A binder at this site on endoribonuclease YbeY from Bacillota had to cover hydrophobic side chains interspersed with charged ones, on a surface made of strands, helix and loops. It also had to deal with exposed loop backbone, whose polar groups need hydrogen-bond partners once water is displaced. Nothing was measured: every structure and outcome here was a computational prediction.

Target sequence: MPLITAVVPEDLDVRMEWFELLQQVGEEMLDQEGMTGAEVSLLLTNDTHIHELNKKWRGIDAPTDVLSFALREGERILLPAEGQPELLGDVVISVPRAQIQAEKYDHSVERELAFLLTHGILHLLGYDHQTRSDAETMEIRQEAVLSDLGLGRRGRGV

Starting minibinder: NFFKKFFKKKLKILKRFIKQAGATEEGEEIFKEIAKKEDSVEAFILALLYVQIFRRALKKRKKQ

The 64-residue binder used helix 1 against the target's strands around I4 and L43 and its loop around L78. Helix 3 ran from target H49, past W57 and F69, to the acidic loop residues E73 and E75. Each mutant was made from and compared with the template, meaning the best design up to that point, initially the starting sequence.

The predicted effect of N1S on binding was neutral. At the binder's N-terminus, N1 had hydrogen-bonded to the backbone of target V7, whereas the shorter serine made no steady contact. A bond at an exposed chain end was probably worth little. The template was unchanged.

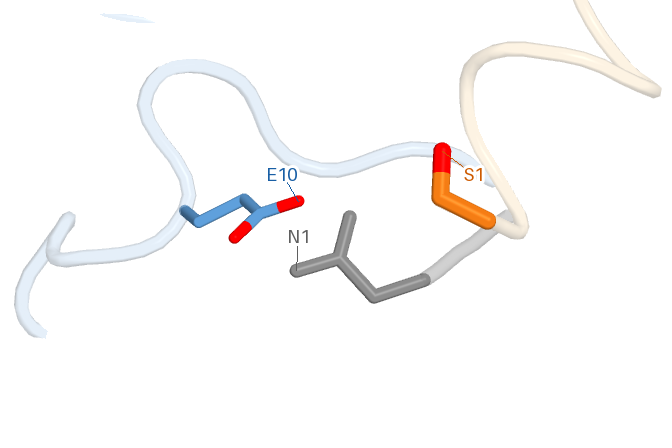
N1S near target E10, with the old binder laid onto the new pose, the old side chain in gray, the new one in orange and the target's residues in blue. Only one of the repeated predictions is pictured each time, with dashes for its possible hydrogen bonds; the discussion ignores those that don't recur across predictions.

R16Y gave a modelled interface likely worse than the template's. In helix 1, R16 had packed against target L78 and hydrogen-bonded to the L79 backbone. Tyrosine bonded to the L78 backbone instead and lay against L79 and P80. Nearby, binder I13 traded target L78 and L87 for L79, and binder Q20 lost its bond to the target I77 backbone. The rigid ring seemed to suit this loop less well than flexible arginine, and it was not kept.

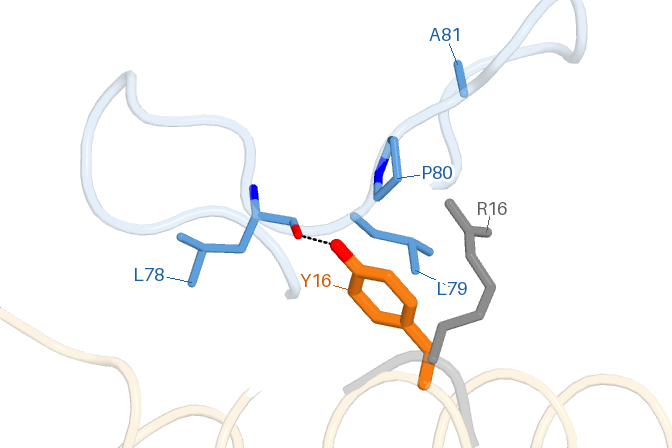
R16Y with target L78, L79, P80 and A81.

The K62R binder was predicted to be comparable to the template. Both residues, at the far end of helix 3, formed a salt bridge with target E75, so either cation appeared to serve. The template kept its lysine.

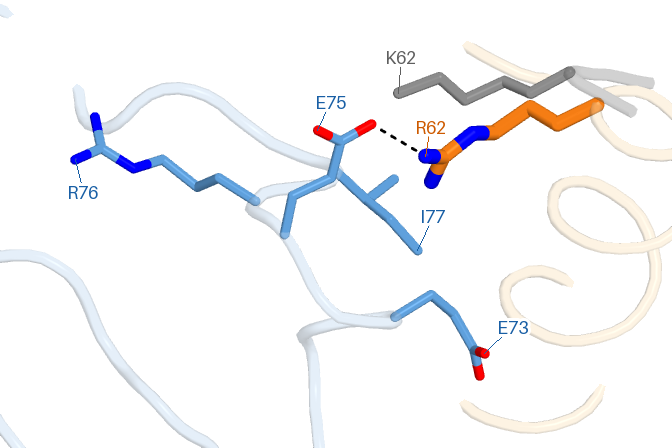
K62R with target E73, E75, R76 and I77.

The K10R+F17H+Q52V mutant was expected to bind far less tightly than the template. It could not be placed on the target with confidence, so its contacts were unknown. In the template's helix 1, K10 had paired with target D90 and F17 had covered L71 and L78. In helix 3, Q52 had touched target W57 and F69 and bonded to the A70 backbone. A polar histidine against leucines, or a short valine with poor helix propensity, could each have been costly, but the three mutations were not separated. All were dropped.

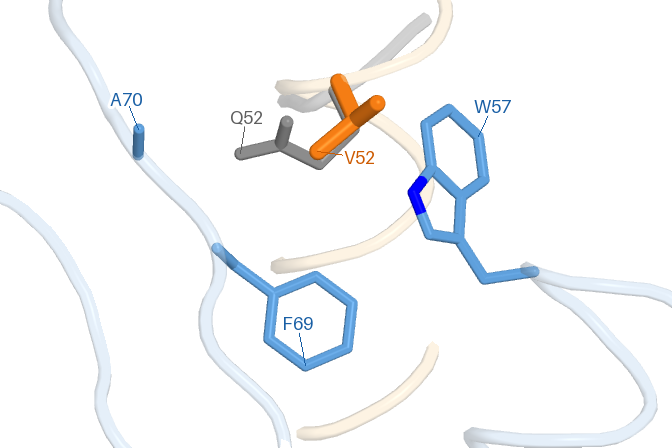
Q52V with target W57, F69 and A70, the mutant laid onto the template's pose.

The computed effect of L48Y on binding was a large reduction. L48, in the middle of helix 3, had packed against target F69 and D90. Tyrosine kept those neighbors and added hydrogen bonds to D90 and the F69 backbone, while binder F6 lost contact with target L43. The new bonds did not rescue it, perhaps because the ring was too bulky or its hydroxyl too costly to bury. Leucine stayed.

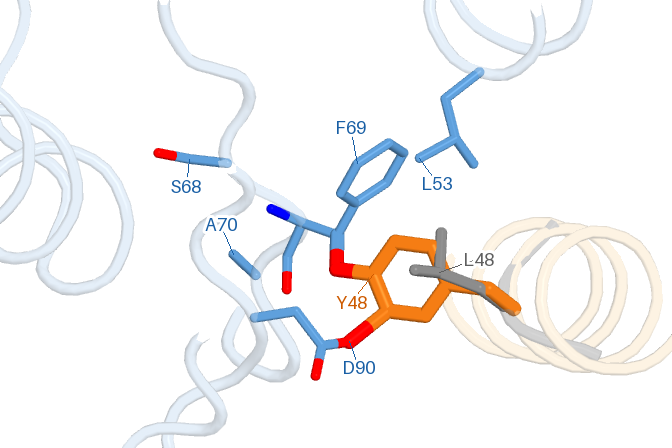
L48Y with target L53, S68, F69, A70 and D90.

With F6L, the predicted interface was about equal to the template's. F6 in helix 1 had spread across target I4, T5, A6, S41, L42 and L43, whereas leucine reached only I4, A6 and S41. Among other shifts, binder F2 gained a backbone-to-backbone hydrogen bond with target T5, which may have offset the lost packing. The patch seemed to tolerate a smaller hydrophobe, though the template retained F6.

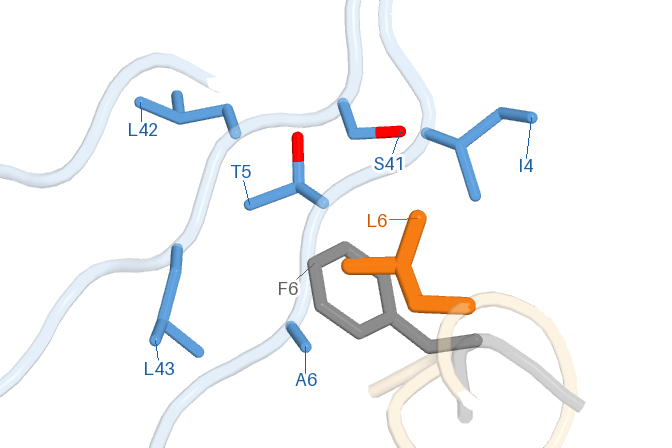
F6L with target I4, T5, A6, S41, L42 and L43.

The I45H binder came out weaker than the template in prediction. I45 in helix 3 had rested on E52 and L53 of the target's helix. Histidine touched target L53 and H49 instead, and binder R16 came close to the like charge of target R76. A polar ring was probably a poorer cover for L53 than an aliphatic side chain. The mutation was discarded.

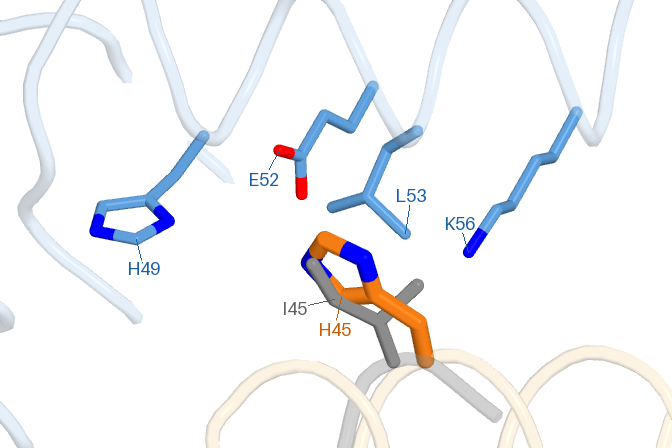
I45H with target H49, E52, L53 and K56.

The R55K mutant was expected to bind about as well as the template. From helix 3, lysine reproduced arginine's hydrogen bonds to the backbone of target A70 and R72, its salt bridge with E73 and its packing on L71 and E73, though not its packing on A70. A long cation able to donate hydrogen bonds appeared to be enough for this loop. The template did not change.

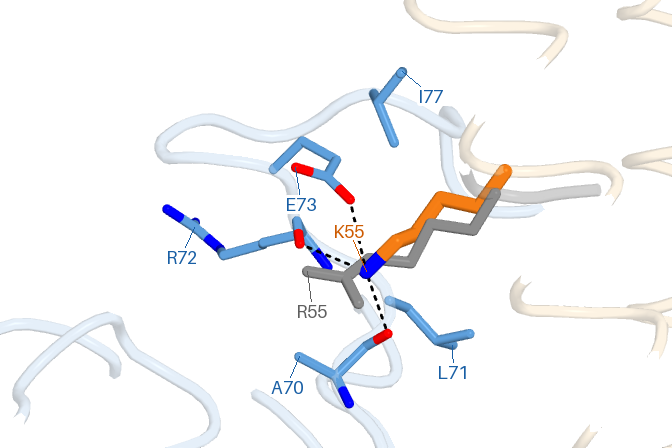
R55K with target A70, L71, R72, E73 and I77.

The predicted effect of F6L+R16Q+L48F was a large loss of binding. Binder L6 touched only target I4 and S41, and Q16 stayed against target L78 but lacked arginine's bond to the L79 backbone. Binder F48 added target L53 and V92 to its existing neighbors, while binder Q20 and L58 both lost target I77. Since F6L alone had been neutral, suspicion fell on the other mutations or on the combination. Crowding at position 48 would have agreed with L48Y, but this mutant could not establish it. None was kept.

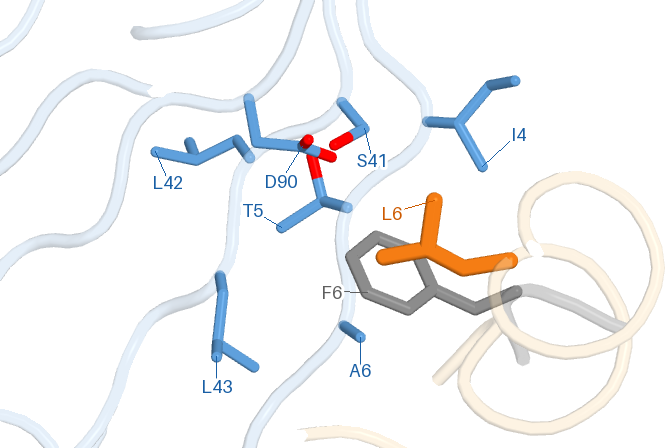
F6L in the triple mutant, with target I4, T5, A6, S41, L42, L43 and D90.

L48Q yielded a computed interface likely worse than the template's. Glutamine still met target F69 but no longer D90, and binder E42 came near the like charge of target E52. Together with the aromatic mutants, this suggested that position 48 needed both a moderate size and a nonpolar surface. Leucine again stayed.

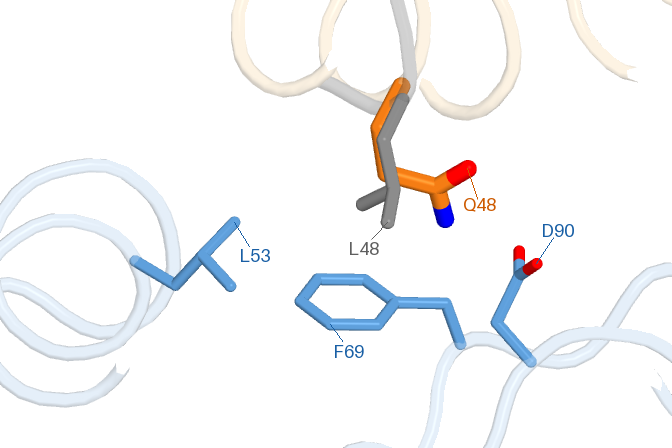
L48Q with target L53, F69 and D90.

The V41I binder was predicted to be stronger than the template. Near the start of helix 3, isoleucine packed against the same target residues as valine, V8 and H49. Binder L48 also gained contact with target L53, while binder R55 lost its packing on E73. The extra methylene may have filled the space more snugly, and isoleucine is also somewhat better suited to a helix. This mutant became the template.

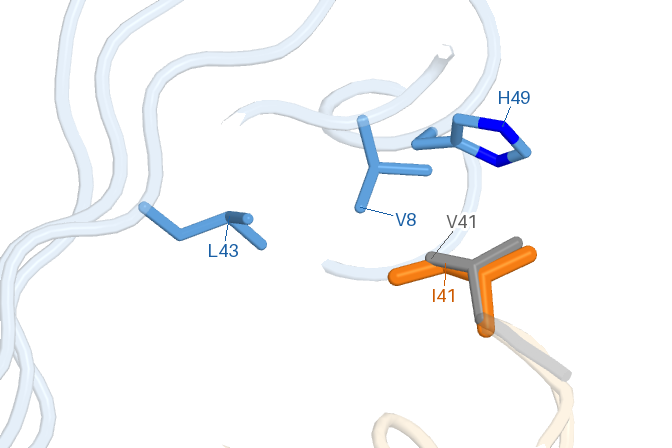
V41I with target V8, L43 and H49.

R16Y, now on the V41I background, was expected to bind less tightly than the template. Tyrosine again replaced arginine's bond to the target L79 backbone with one to L78, and packed on L79 and P80. As before, binder I13 lost target L87 and binder Q20 lost its bond to target I77. The repeat strengthened the inference that the ring disturbed how helix 1 met this loop. R16 was retained.

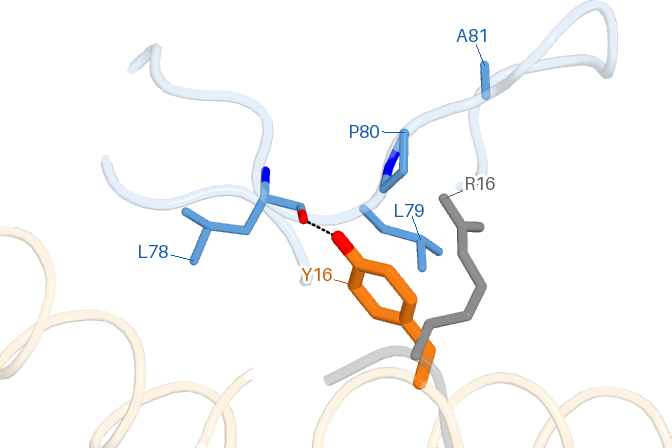
R16Y on the V41I template, with target L78, L79, P80 and A81.

The modelled effect of K9R on binding was neutral. In helix 1, arginine preserved lysine's salt bridge with target E39 and its packing on I4, though not the contact with L87 seen in this template. Either side chain apparently supplied the charge and aliphatic stem that this spot could use. The template kept K9.

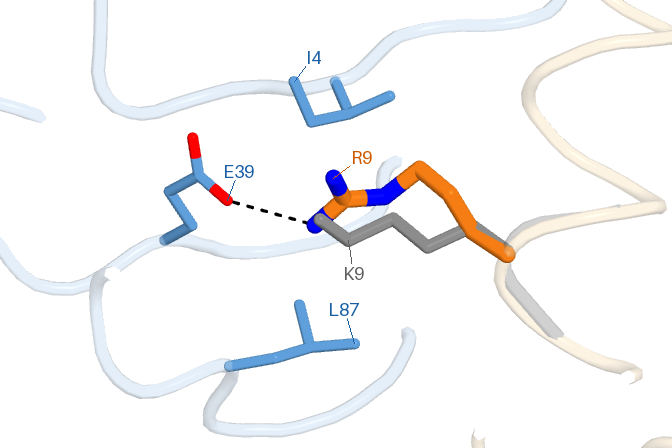
K9R with target I4, E39 and L87.

For L49W, the predicted interface was likely worse than the template's. Tryptophan in helix 3 lay against target K56 and W57 just as leucine had, and neighboring binder L48 lost contact with target L53. The indole found no new partners and may have been too large to sit well, although the contacts gave no firm explanation. It was not carried forward.

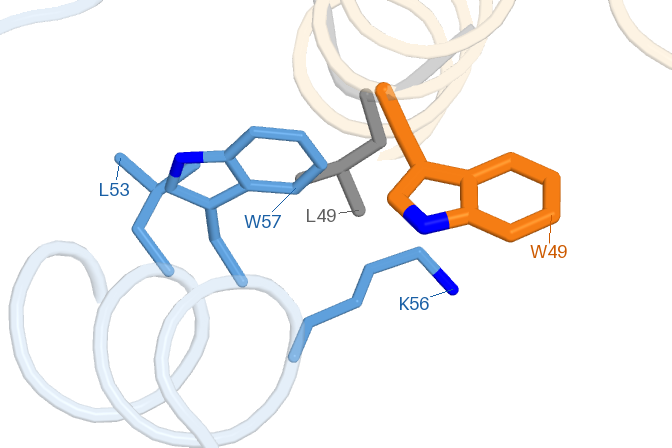
L49W with target L53, K56 and W57.

The F6M binder was comparable to the template in prediction. Methionine covered the same target strand residues as phenylalanine except L43, and the binder's N-terminal residues gained contacts along target T5, A6 and V7. Binder Q20 lost its bond to target I77 here too, so that loss alone was unlikely to explain the R16Y results. As with F6L, an aromatic ring seemed optional at position 6. The template was unchanged.

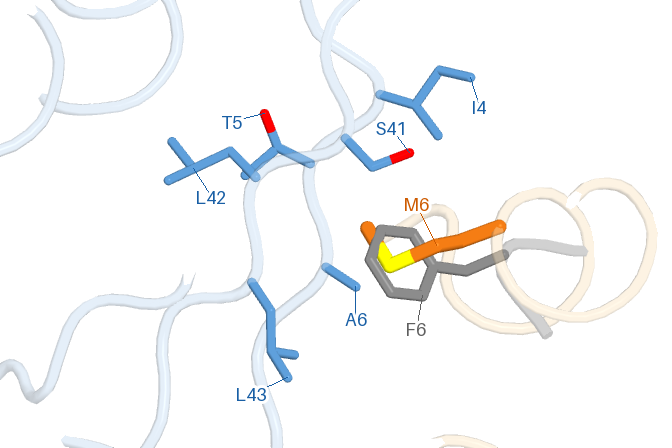
F6M with target I4, T5, A6, S41, L42 and L43.

The Q52M mutant was expected to bind more tightly than the template. Methionine in helix 3 kept glutamine's packing against target W57 and F69 but gave up its hydrogen bond to the A70 backbone. Other contacts shifted both ways: binder K62 gained a bond to the target R76 backbone, for example, while binder L48 lost target L53. A nonpolar, polarizable thioether probably suited the aromatic rings better than an amide, while keeping a reach that the earlier valine would have lacked. V41I+Q52M became the template.

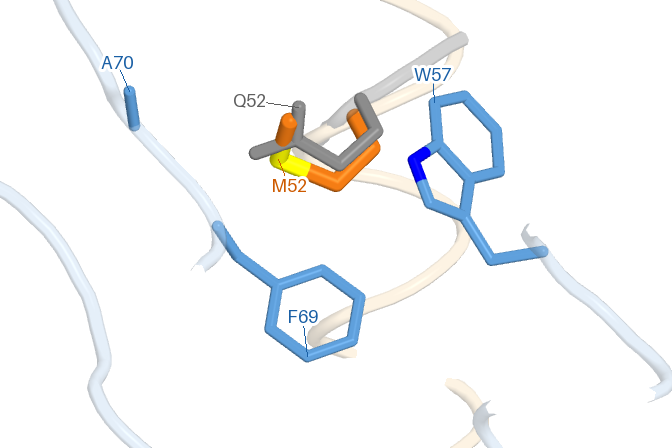
Q52M with target W57, F69 and A70.

The predicted effect of F2A+R55K+K59W on binding was an improvement. Binder position 2 only grazed target T5, before and after. Binder K55 kept the bonds to the target A70 and R72 backbone and the E73 salt bridge, and packed on L71 and I77. Late in helix 3, W59 gave up lysine's salt bridge with target E73 and lay across E73, E75 and I77. That broader coverage was a plausible source of the gain, particularly as R55K had been neutral on the starting template, but K59W was never tested alone. All three mutations were carried forward.

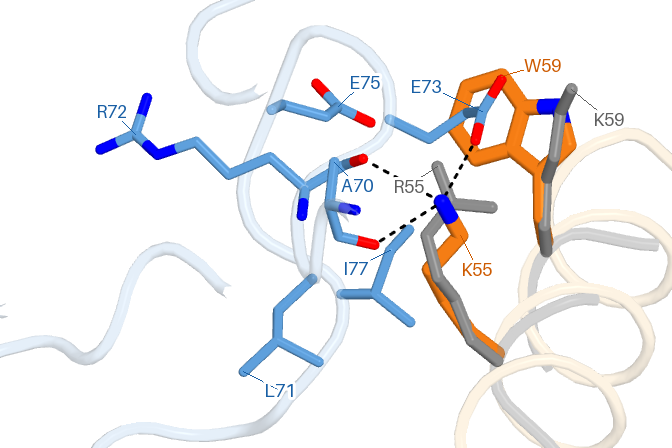
R55K and K59W with target A70, L71, R72, E73, E75 and I77.

The best design overall was F2A+V41I+Q52M+R55K+K59W. It was predicted to bind far better than the starting minibinder, with a confidently modelled interface.

Final sequence: NAFKKFFKKKLKILKRFIKQAGATEEGEEIFKEIAKKEDSIEAFILALLYVMIFKRALWKRKKQ

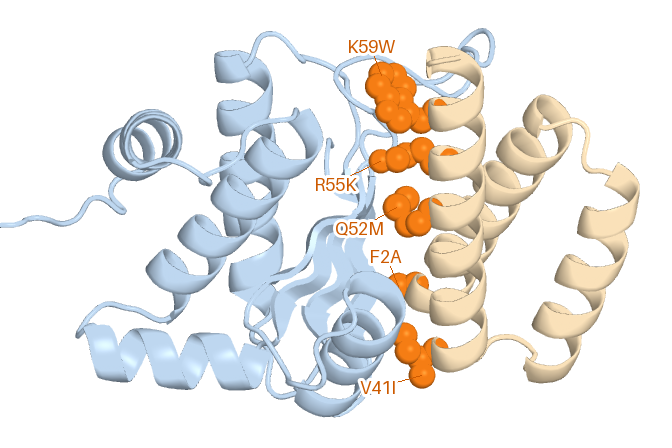
The final complex, with the target in pale blue, the binder in pale orange and the side chains that differ from the start as orange spheres.

The predictions favored a helix 3 face of medium-sized nonpolar side chains: binder I41 against target V8 and H49, I45 against L53, L48 against F69, L49 against K56 and W57, and M52 against W57 and F69. They disfavored histidine at 45, tyrosine or glutamine at 48 and tryptophan at 49, with phenylalanine at 48 also suspect. Extra hydrogen bonds or wider contact did not guarantee a better predicted fit.

In helix 1, the predictions accepted phenylalanine, leucine or methionine at position 6 over the target's strands, and preferred arginine to tyrosine at 16 beside target L78 and L79. Binder F17 on target L71 and L78, K10 opposite D90 and F44 on L43 persisted in the final model, although their individual contributions were not established. Either lysine or arginine served at binder positions 9, 55 and 62, facing target E39, E73 and E75 respectively, with 55 also bonding to the loop backbone. Tryptophan at 59, over the target's E73–I77 loop, was favored as part of the combination in which it was tried.